The target was a bacterial DUF302 domain-containing protein.

Target sequence: MKKIILVCLLTLSVWAADSNVYKVSYNAGVDKVLGNILNKFKAEGLVVVWQLDILEEFKQKGLDKKFGENFNKAGLSAVKTIIVCNGKFGNDIINADSDMMAYCPVRVTLTEKDGVTTVLYVRPSAADKESKAYPSLVELEKKVTMSIEESMKVEK

Starting minibinder: SKAEEKYLRELLRMAEKMAGGKSMSERKQLQENSLRKFYSMSEKEREETVRETLEGMSESKVQRVLALVKANEKAPVSVEQFAQNFLNILRAN

Backbone model:
């Protein structure tokens, strides 16, 4: 059956599906992916309160020269992080179990290599399932994930 | 939906049955071989394969997978990245 061809791609995915880190890759440069994400987050009420160009920060501090050939051995062309909040989710989490603010705000990191952008963030659902804030953390994760994936849909 | 979650679990069960007893490196080779074979097909055959694989999934997911396939054709990512993107689409609610 032709189905088996694509099913073979899932032979390692069970282990990836249990990861505490959300990961998705797009065949586009980091600025394009980031721009799309920022626009979608704004439309969905996800407020970006801070943006950091990590690789540029390293270079401005001279770490590329300090580390020499050991600098950025992965060969990334960009490492950018955005800090994402939503007031309702944040307040719900504080009220339900304030220790779970360790997962809030969400830190979404984009890396770029060879024209491919990878989007990463620690899943709020990695939190203690017994926490009274767990349902809010799961909803926050769902909203962030759906917004990222919808931001990259082809528009007509 | 709960029906799509059940269907995904069936696909994952099939994958584990096929890879039972294989090491991580052998499973990676299986992924690489399968993706190579998939892209050796015509575009029509690839679409048919996607629709057959996702017969228990929504048309929205079918279209998302077809878009992934098209994007990867023009500028390939690693097999691991492709497989992760594929799984993310199947898992979406």
């Amino acid at each position: 059956m032709k189905k088996i061809i694509l099913v073979c791609l899932l032979t390692l995915s069970v282990w990836a599906a249990d990861s505490n880190v959300y990961k998705v890759s797009y065949n586009a440069g980091v600025d394009k992916v980031l721009g799309n994400i920022l626009n979608k987050f704004k439309a969905e009420g996800l407020v970006v309160v801070w943006q950091l160009d990590i690789l540029e920060e390293f270079k401005q501090k001279g770490l590329d020269k300090k580390f020499g050939e050991n600098f950025n051995k992965a060969g990334l062309s960009a490492v950018k992080t955005i800090i994402v909040c939503n007031g309702k989710f944040g307040n719900d989490i504080i009220n339900a179990d304030s220790d779970m603010m360790a997962y809030c705000p969400v830190r979404v990191t984009l890396t770029e290599k060879d024209g491919v952008t990878t989007v990463l963030y620690v899943r709020p659902s990695a939190a203690d399932k017994e926490s009274k804030a767990y349902p809010s953390l799961v909803e926050l994760e769902k909203k962030v994930t759906m917004s990222i994936e919808e931001s990259m849909k082809v528009e007509k | 939906s709960k029906a799509e979650e059940k269907y995904l679990r069936e696909l994952l069960r099939m994958a584990e049955k096929m890879a039972g007893g294989k090491s991580m490196s052998e499973r990676k080779q299986l992924q690489e071989n399968s993706l190579r074979k998939f892209y050796s097909m015509s575009e029509k055959e690839r679409e048919e394969t996607v629709r057959e694989t996702l017969e228990g999934m929504s048309e929205s997911k079918v279209q998302r997978v077809l878009a992934l396939v098209k994007a990867n054709e023009k500028a390939p990512v690693s097999v691991e990245q492709f497989a992760q993107n594929f799984l993310n689409i199947l898992r979406a609610n």

All structures and binding changes described here were computed, and none was checked by measurement.

## Mutant 1

Glutamine 31 to alanine and leucine 87 to isoleucine left predicted binding level with the starting design, which remained the current lead. Ala31, on the binder's second helix, still touched the target's Leu9 and Leu12 but gave up a hydrogen bond to the Leu9 backbone. Ile87, on the fifth helix, met the target's Leu10 and Ser13, as leucine had.

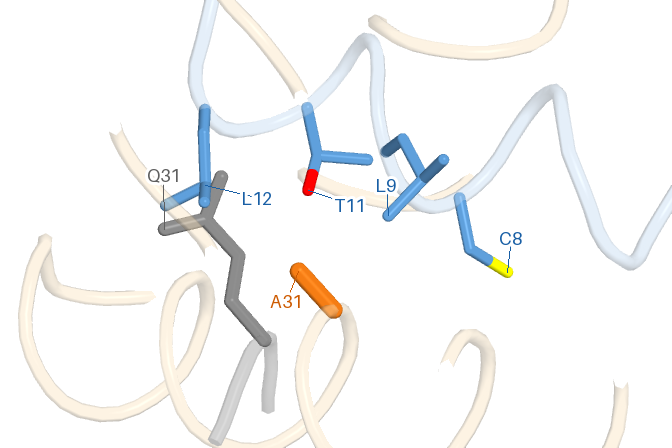
Glutamine 31 to alanine near target Leu9 and Leu12, with the old side chain gray, the new one orange and target residues blue. The close-ups each come from a single predicted structure, whose polar contacts are dashed; the text goes by what most predictions agree on, which may be fewer bonds.

## Mutant 2

For methionine 14 to leucine, glutamate 48 to glutamine and glutamine 81 to methionine, the predicted effect was null. The original residues had respectively touched the target's Lys3 and Val7, formed a salt bridge with its Lys2, and rested on its Ser25. The mutant could not be placed reliably, so the tie was weak evidence that these contacts were dispensable.

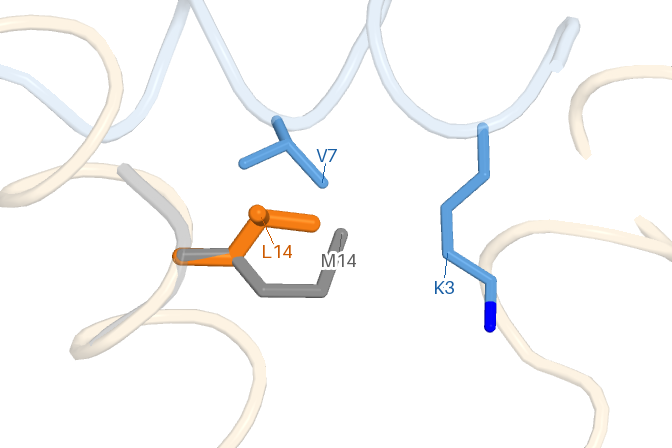
Methionine 14 to leucine near target Lys3 and Val7, with the mutant overlaid on the earlier pose.

## Mutant 3

The mutant with serine 34 to alanine and alanine 71 to arginine was expected to bind much as the current lead did. On the second helix, Ala34 settled against the target's Ile5 and Cys8, which serine had only grazed. Position 71, on the fourth helix, made no lasting contact as either residue.

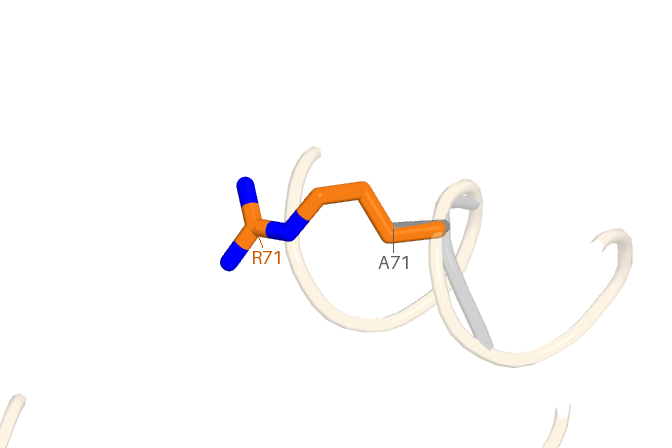
Alanine 71 to arginine, with the old binder overlaid on the new pose and no target residue near enough to draw.

## Mutant 4

Changing glutamate 52 to lysine and valine 77 to isoleucine did not appreciably alter predicted affinity. Position 52, on the third helix, stayed at the fringe near the target's Lys3. In a binder loop, the longer Ile77 reached the target's Asn27 and Val116, where valine had made no stable contact.

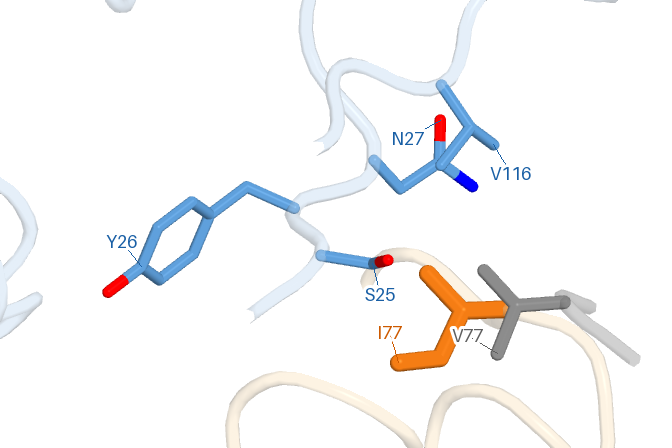
Valine 77 to isoleucine near target Ser25, Tyr26, Asn27 and Val116.

## Mutant 5

With glutamine 31 to alanine, serine 34 to alanine and valine 77 to isoleucine, predicted affinity increased, and this mutant became the current lead. The alanines lay against the target's Ile5, Cys8, Leu9 and Leu12, replacing polar side chains along a greasy helix face. Ile77 touched the target's Tyr26 and Asn27, and the binder's Val79 and Ala83 gained contact with target Leu12. Each substitution had appeared in a neutral mutant, so small benefits may have added up, but none could be credited alone.

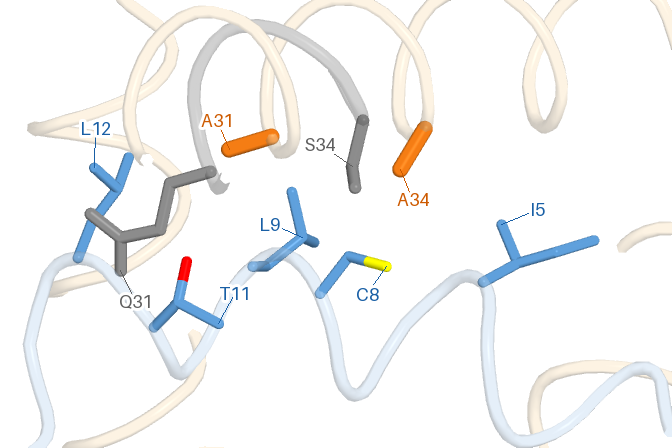
Glutamine 31 to alanine and serine 34 to alanine near target Ile5, Cys8, Leu9 and Leu12.

## Mutant 6

Glutamate 55 to aspartate gave a predicted binder equivalent to the current lead. This loop residue kept its salt bridge with the target's Lys3, suggesting that either length of acid could serve.

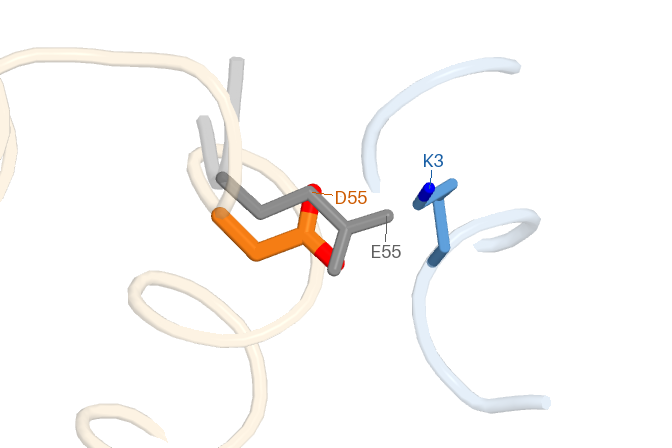
Glutamate 55 to aspartate beside target Lys3.

## Mutant 7

Tyrosine 7 to phenylalanine, leucine 11 to glutamine and glutamine 81 to methionine sent predicted binding far below the current lead's. Phenylalanine lacked the hydroxyl available to Tyr7 for its hydrogen bond with the target's Lys3. Gln11 put a polar group where leucine had brushed the target's Val7 and Leu10, and position 81 had rested on its Ser25. No trustworthy pose emerged, leaving the cause uncertain.

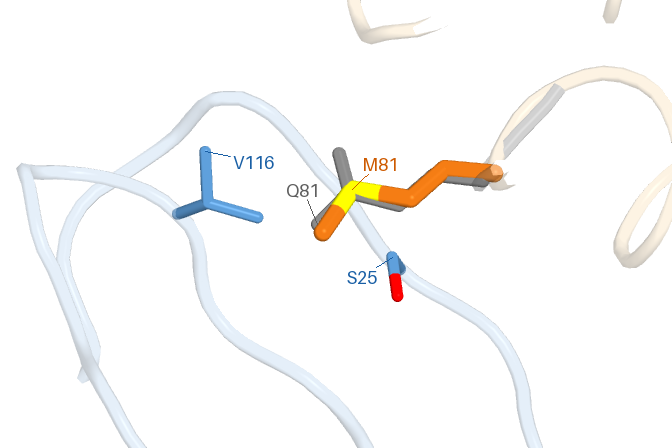
Glutamine 81 to methionine near target Ser25 and Val116.

## Mutant 8

The computed effect of glutamate 52 to serine was neutral. Glutamate had skimmed the target's Met1, Lys2 and Lys3, and serine skimmed only Lys3. As with lysine here, losing the acid seemed to cost little.

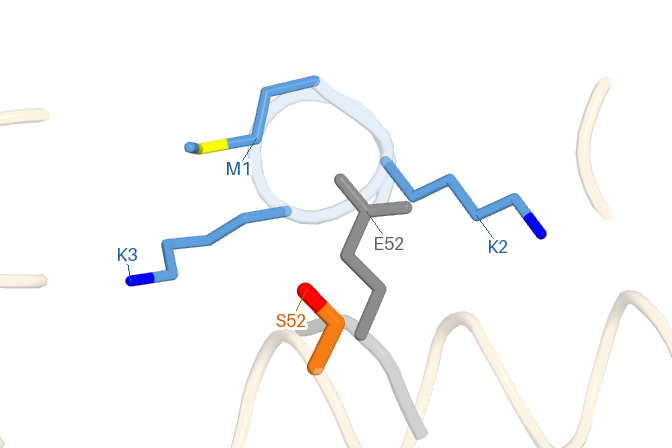
Glutamate 52 to serine near target Met1, Lys2 and Lys3.

## Mutant 9

The serine 60 to glutamate mutant was expected to bind more avidly than the current lead, and replaced it. On the fourth helix, serine had made no lasting contact, and glutamate only grazed the target's Met146. The binder's Met24 also picked up target Trp15, but these contacts did not clearly explain the gain.

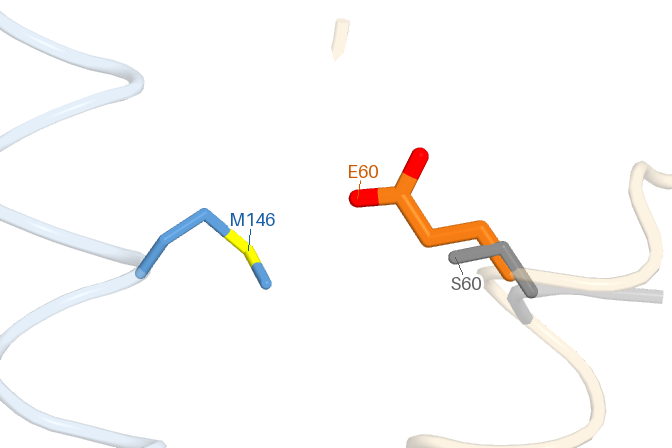
Serine 60 to glutamate near target Met146.

## Mutant 10

Alanine 71 to arginine, this time alone, increased predicted affinity and was carried forward. Alanine had just reached the target's Val154, whereas arginine lay against both Met152 and Val154, probably using its long aliphatic stem. It had found no partner in mutant 3, so its value apparently depended on the pose of the surrounding design.

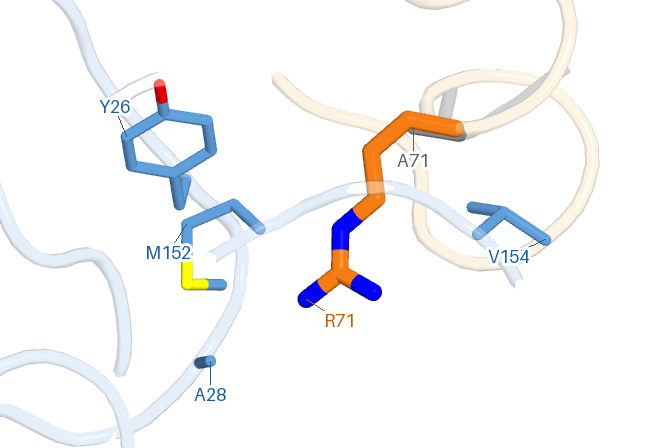
Alanine 71 to arginine near target Tyr26, Met152 and Val154.

## Mutant 11

As a result of alanine 3 to serine and leucine 87 to isoleucine, predicted affinity rose sharply, giving a new current lead. Position 3, on the first helix, had no stable target contact either way. Ile87 kept leucine's contacts with the target's Ser13, Ala16 and Ala17 and added Leu10. The binder also gained a salt bridge from Arg9 to target Asp18 and a backbone hydrogen bond from Ala83 to target Ser13. The branched isoleucine may have seated the helix better, but it was never tested alone and had brought no gain in mutant 1.

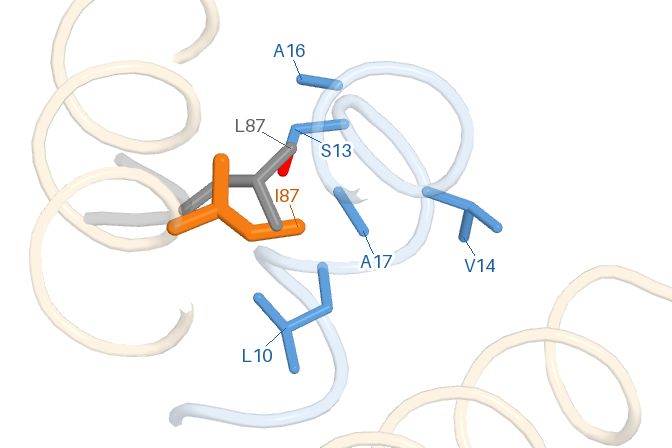
Leucine 87 to isoleucine near target Leu10, Ser13, Ala16 and Ala17.

## Mutant 12

Relative to the current lead, alanine 15 to arginine made a far poorer predicted binder. Ala15, on the first helix, had sat against the target's Leu10 and Thr11. Arginine kept both, reached Val14 and hydrogen-bonded to the Leu10 backbone. However, the binder's Leu12 lost target Leu10 and Val14, and the salt bridge from Arg9 to target Asp18 disappeared. The bulky, charged side chain probably displaced its neighbors from a close-fitting surface.

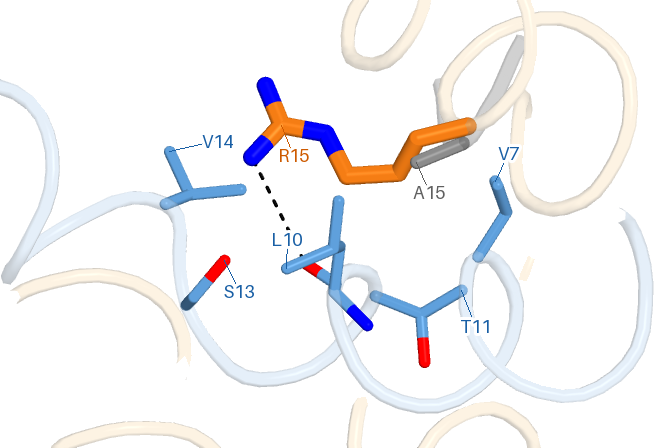
Alanine 15 to arginine near target Leu10, Thr11 and Val14.

## Mutant 13

Methionine 14 to tryptophan, lysine 37 to leucine and isoleucine 87 to methionine brought predicted binding steeply down. Trp14 added the target's Ile4 to methionine's contacts, and Leu37 stayed on its Ile5. Met87 retained only target Ser13, losing Leu10, Ala16 and Ala17, and the binder's Arg9 salt bridge broke. Poorer filling at position 87 was one plausible cause, though it was not isolated.

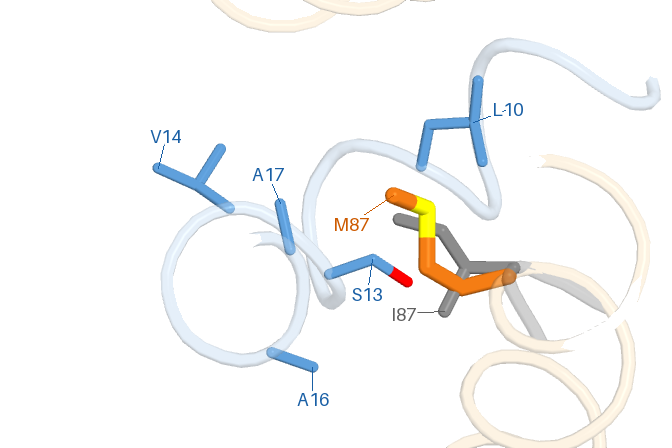
Isoleucine 87 to methionine near target Leu10, Ser13, Ala16 and Ala17.

## Mutant 14

For methionine 18 to tyrosine, arginine 27 to glutamine and alanine 83 to leucine, the computed effect was strongly unfavorable. Met18, on the first helix, had covered the target's Ile4, Val7 and Cys8, while tyrosine only brushed Ile4. Gln27 loosened the contact with target Thr11. Leu83 added target Leu10 and Leu12 to Leu9 but lost the backbone hydrogen bond to Ser13. The larger residues may have held the helices apart, although the blame could not be divided.

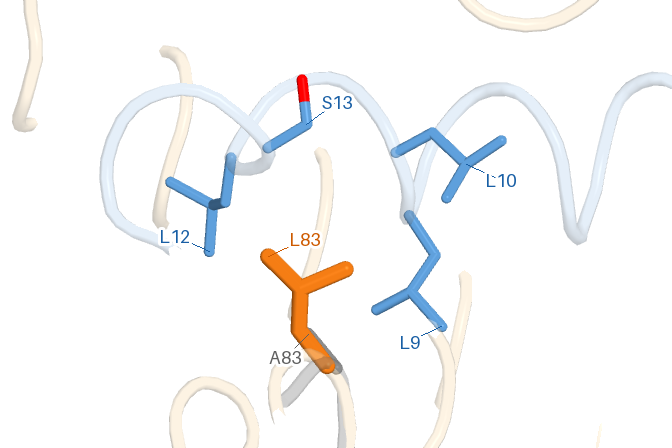
Alanine 83 to leucine near target Leu9, Leu10, Leu12 and Ser13.

## Mutant 15

The mutant with valine 50 to alanine and glutamate 52 to aspartate was expected to bind less avidly than the current lead. Both third-helix positions remained marginal, 50 near the target's Leu6 and 52 near its Lys2 and Lys3. Elsewhere, the binder's Tyr7 lost its hydrogen bond to target Lys3, and Ala83 left target Leu9. Since position 52 had tolerated lysine and serine, weakened support from position 50 was a possible but untested explanation.

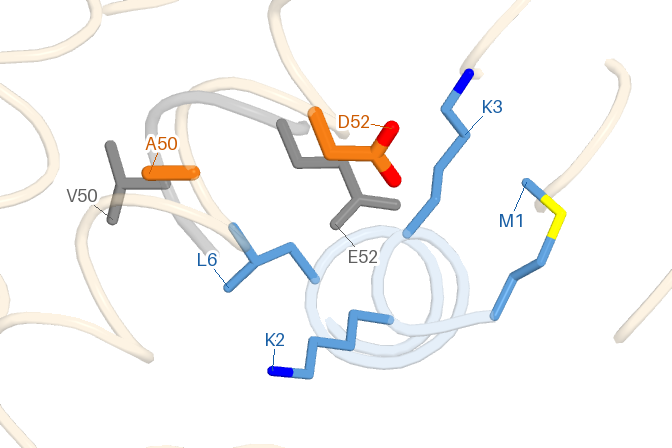
Valine 50 to alanine and glutamate 52 to aspartate near target Met1, Lys2, Lys3 and Leu6.

## What the predictions favored

Mutant 11 was the best design, with a confidently modelled interface and predicted binding far above the start. It carried Ser3, Ala31, Ala34, Glu60, Arg71, Ile77 and Ile87.

Final sequence: SKSEEKYLRELLRMAEKMAGGKSMSERKQLAENALRKFYSMSEKEREETVRETLEGMSEEKVQRVLALVKRNEKAPISVEQFAQNFINILRAN

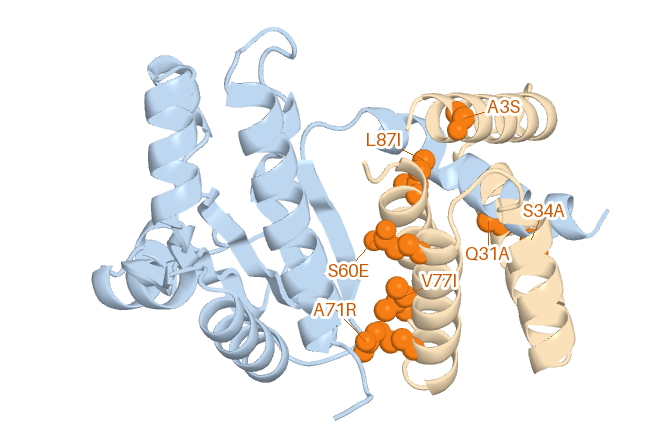
The final complex, with the target pale blue, the binder pale orange and side chains differing from the start as orange spheres.

The predictions favored a close, nonpolar fit around the target's N-terminal helix, from Ile4 to Ala17. The binder supplied small residues at 15, 31, 34 and 83, and larger hydrophobic ones at Leu12, Met14, Met18, Phe38, Phe86 and Ile87.

Around that core, the favored design paired acids at 48 and 55 with the target's Lys2 and Lys3, Tyr7 with its Lys3, Arg9 with its Asp18, and Arg64 with its Glu149. The binder's Asn85 and Asn88 hydrogen-bonded to the target strand at Ser25 and Lys23, while Ile77 and Arg71 extended the interface to target Tyr26, Asn27, Met152 and Val154. Many of these binder positions were never varied, so their importance rested on modelled contacts alone.

The clearest thing to avoid was arginine at binder position 15, and probably similar bulk there. Larger residues at 14, 18 and 83, methionine at 87 and loss of the Tyr7 hydroxyl were suspect only as parts of combinations. Added contacts at one position did not raise predicted affinity when they came at the expense of the surrounding fit.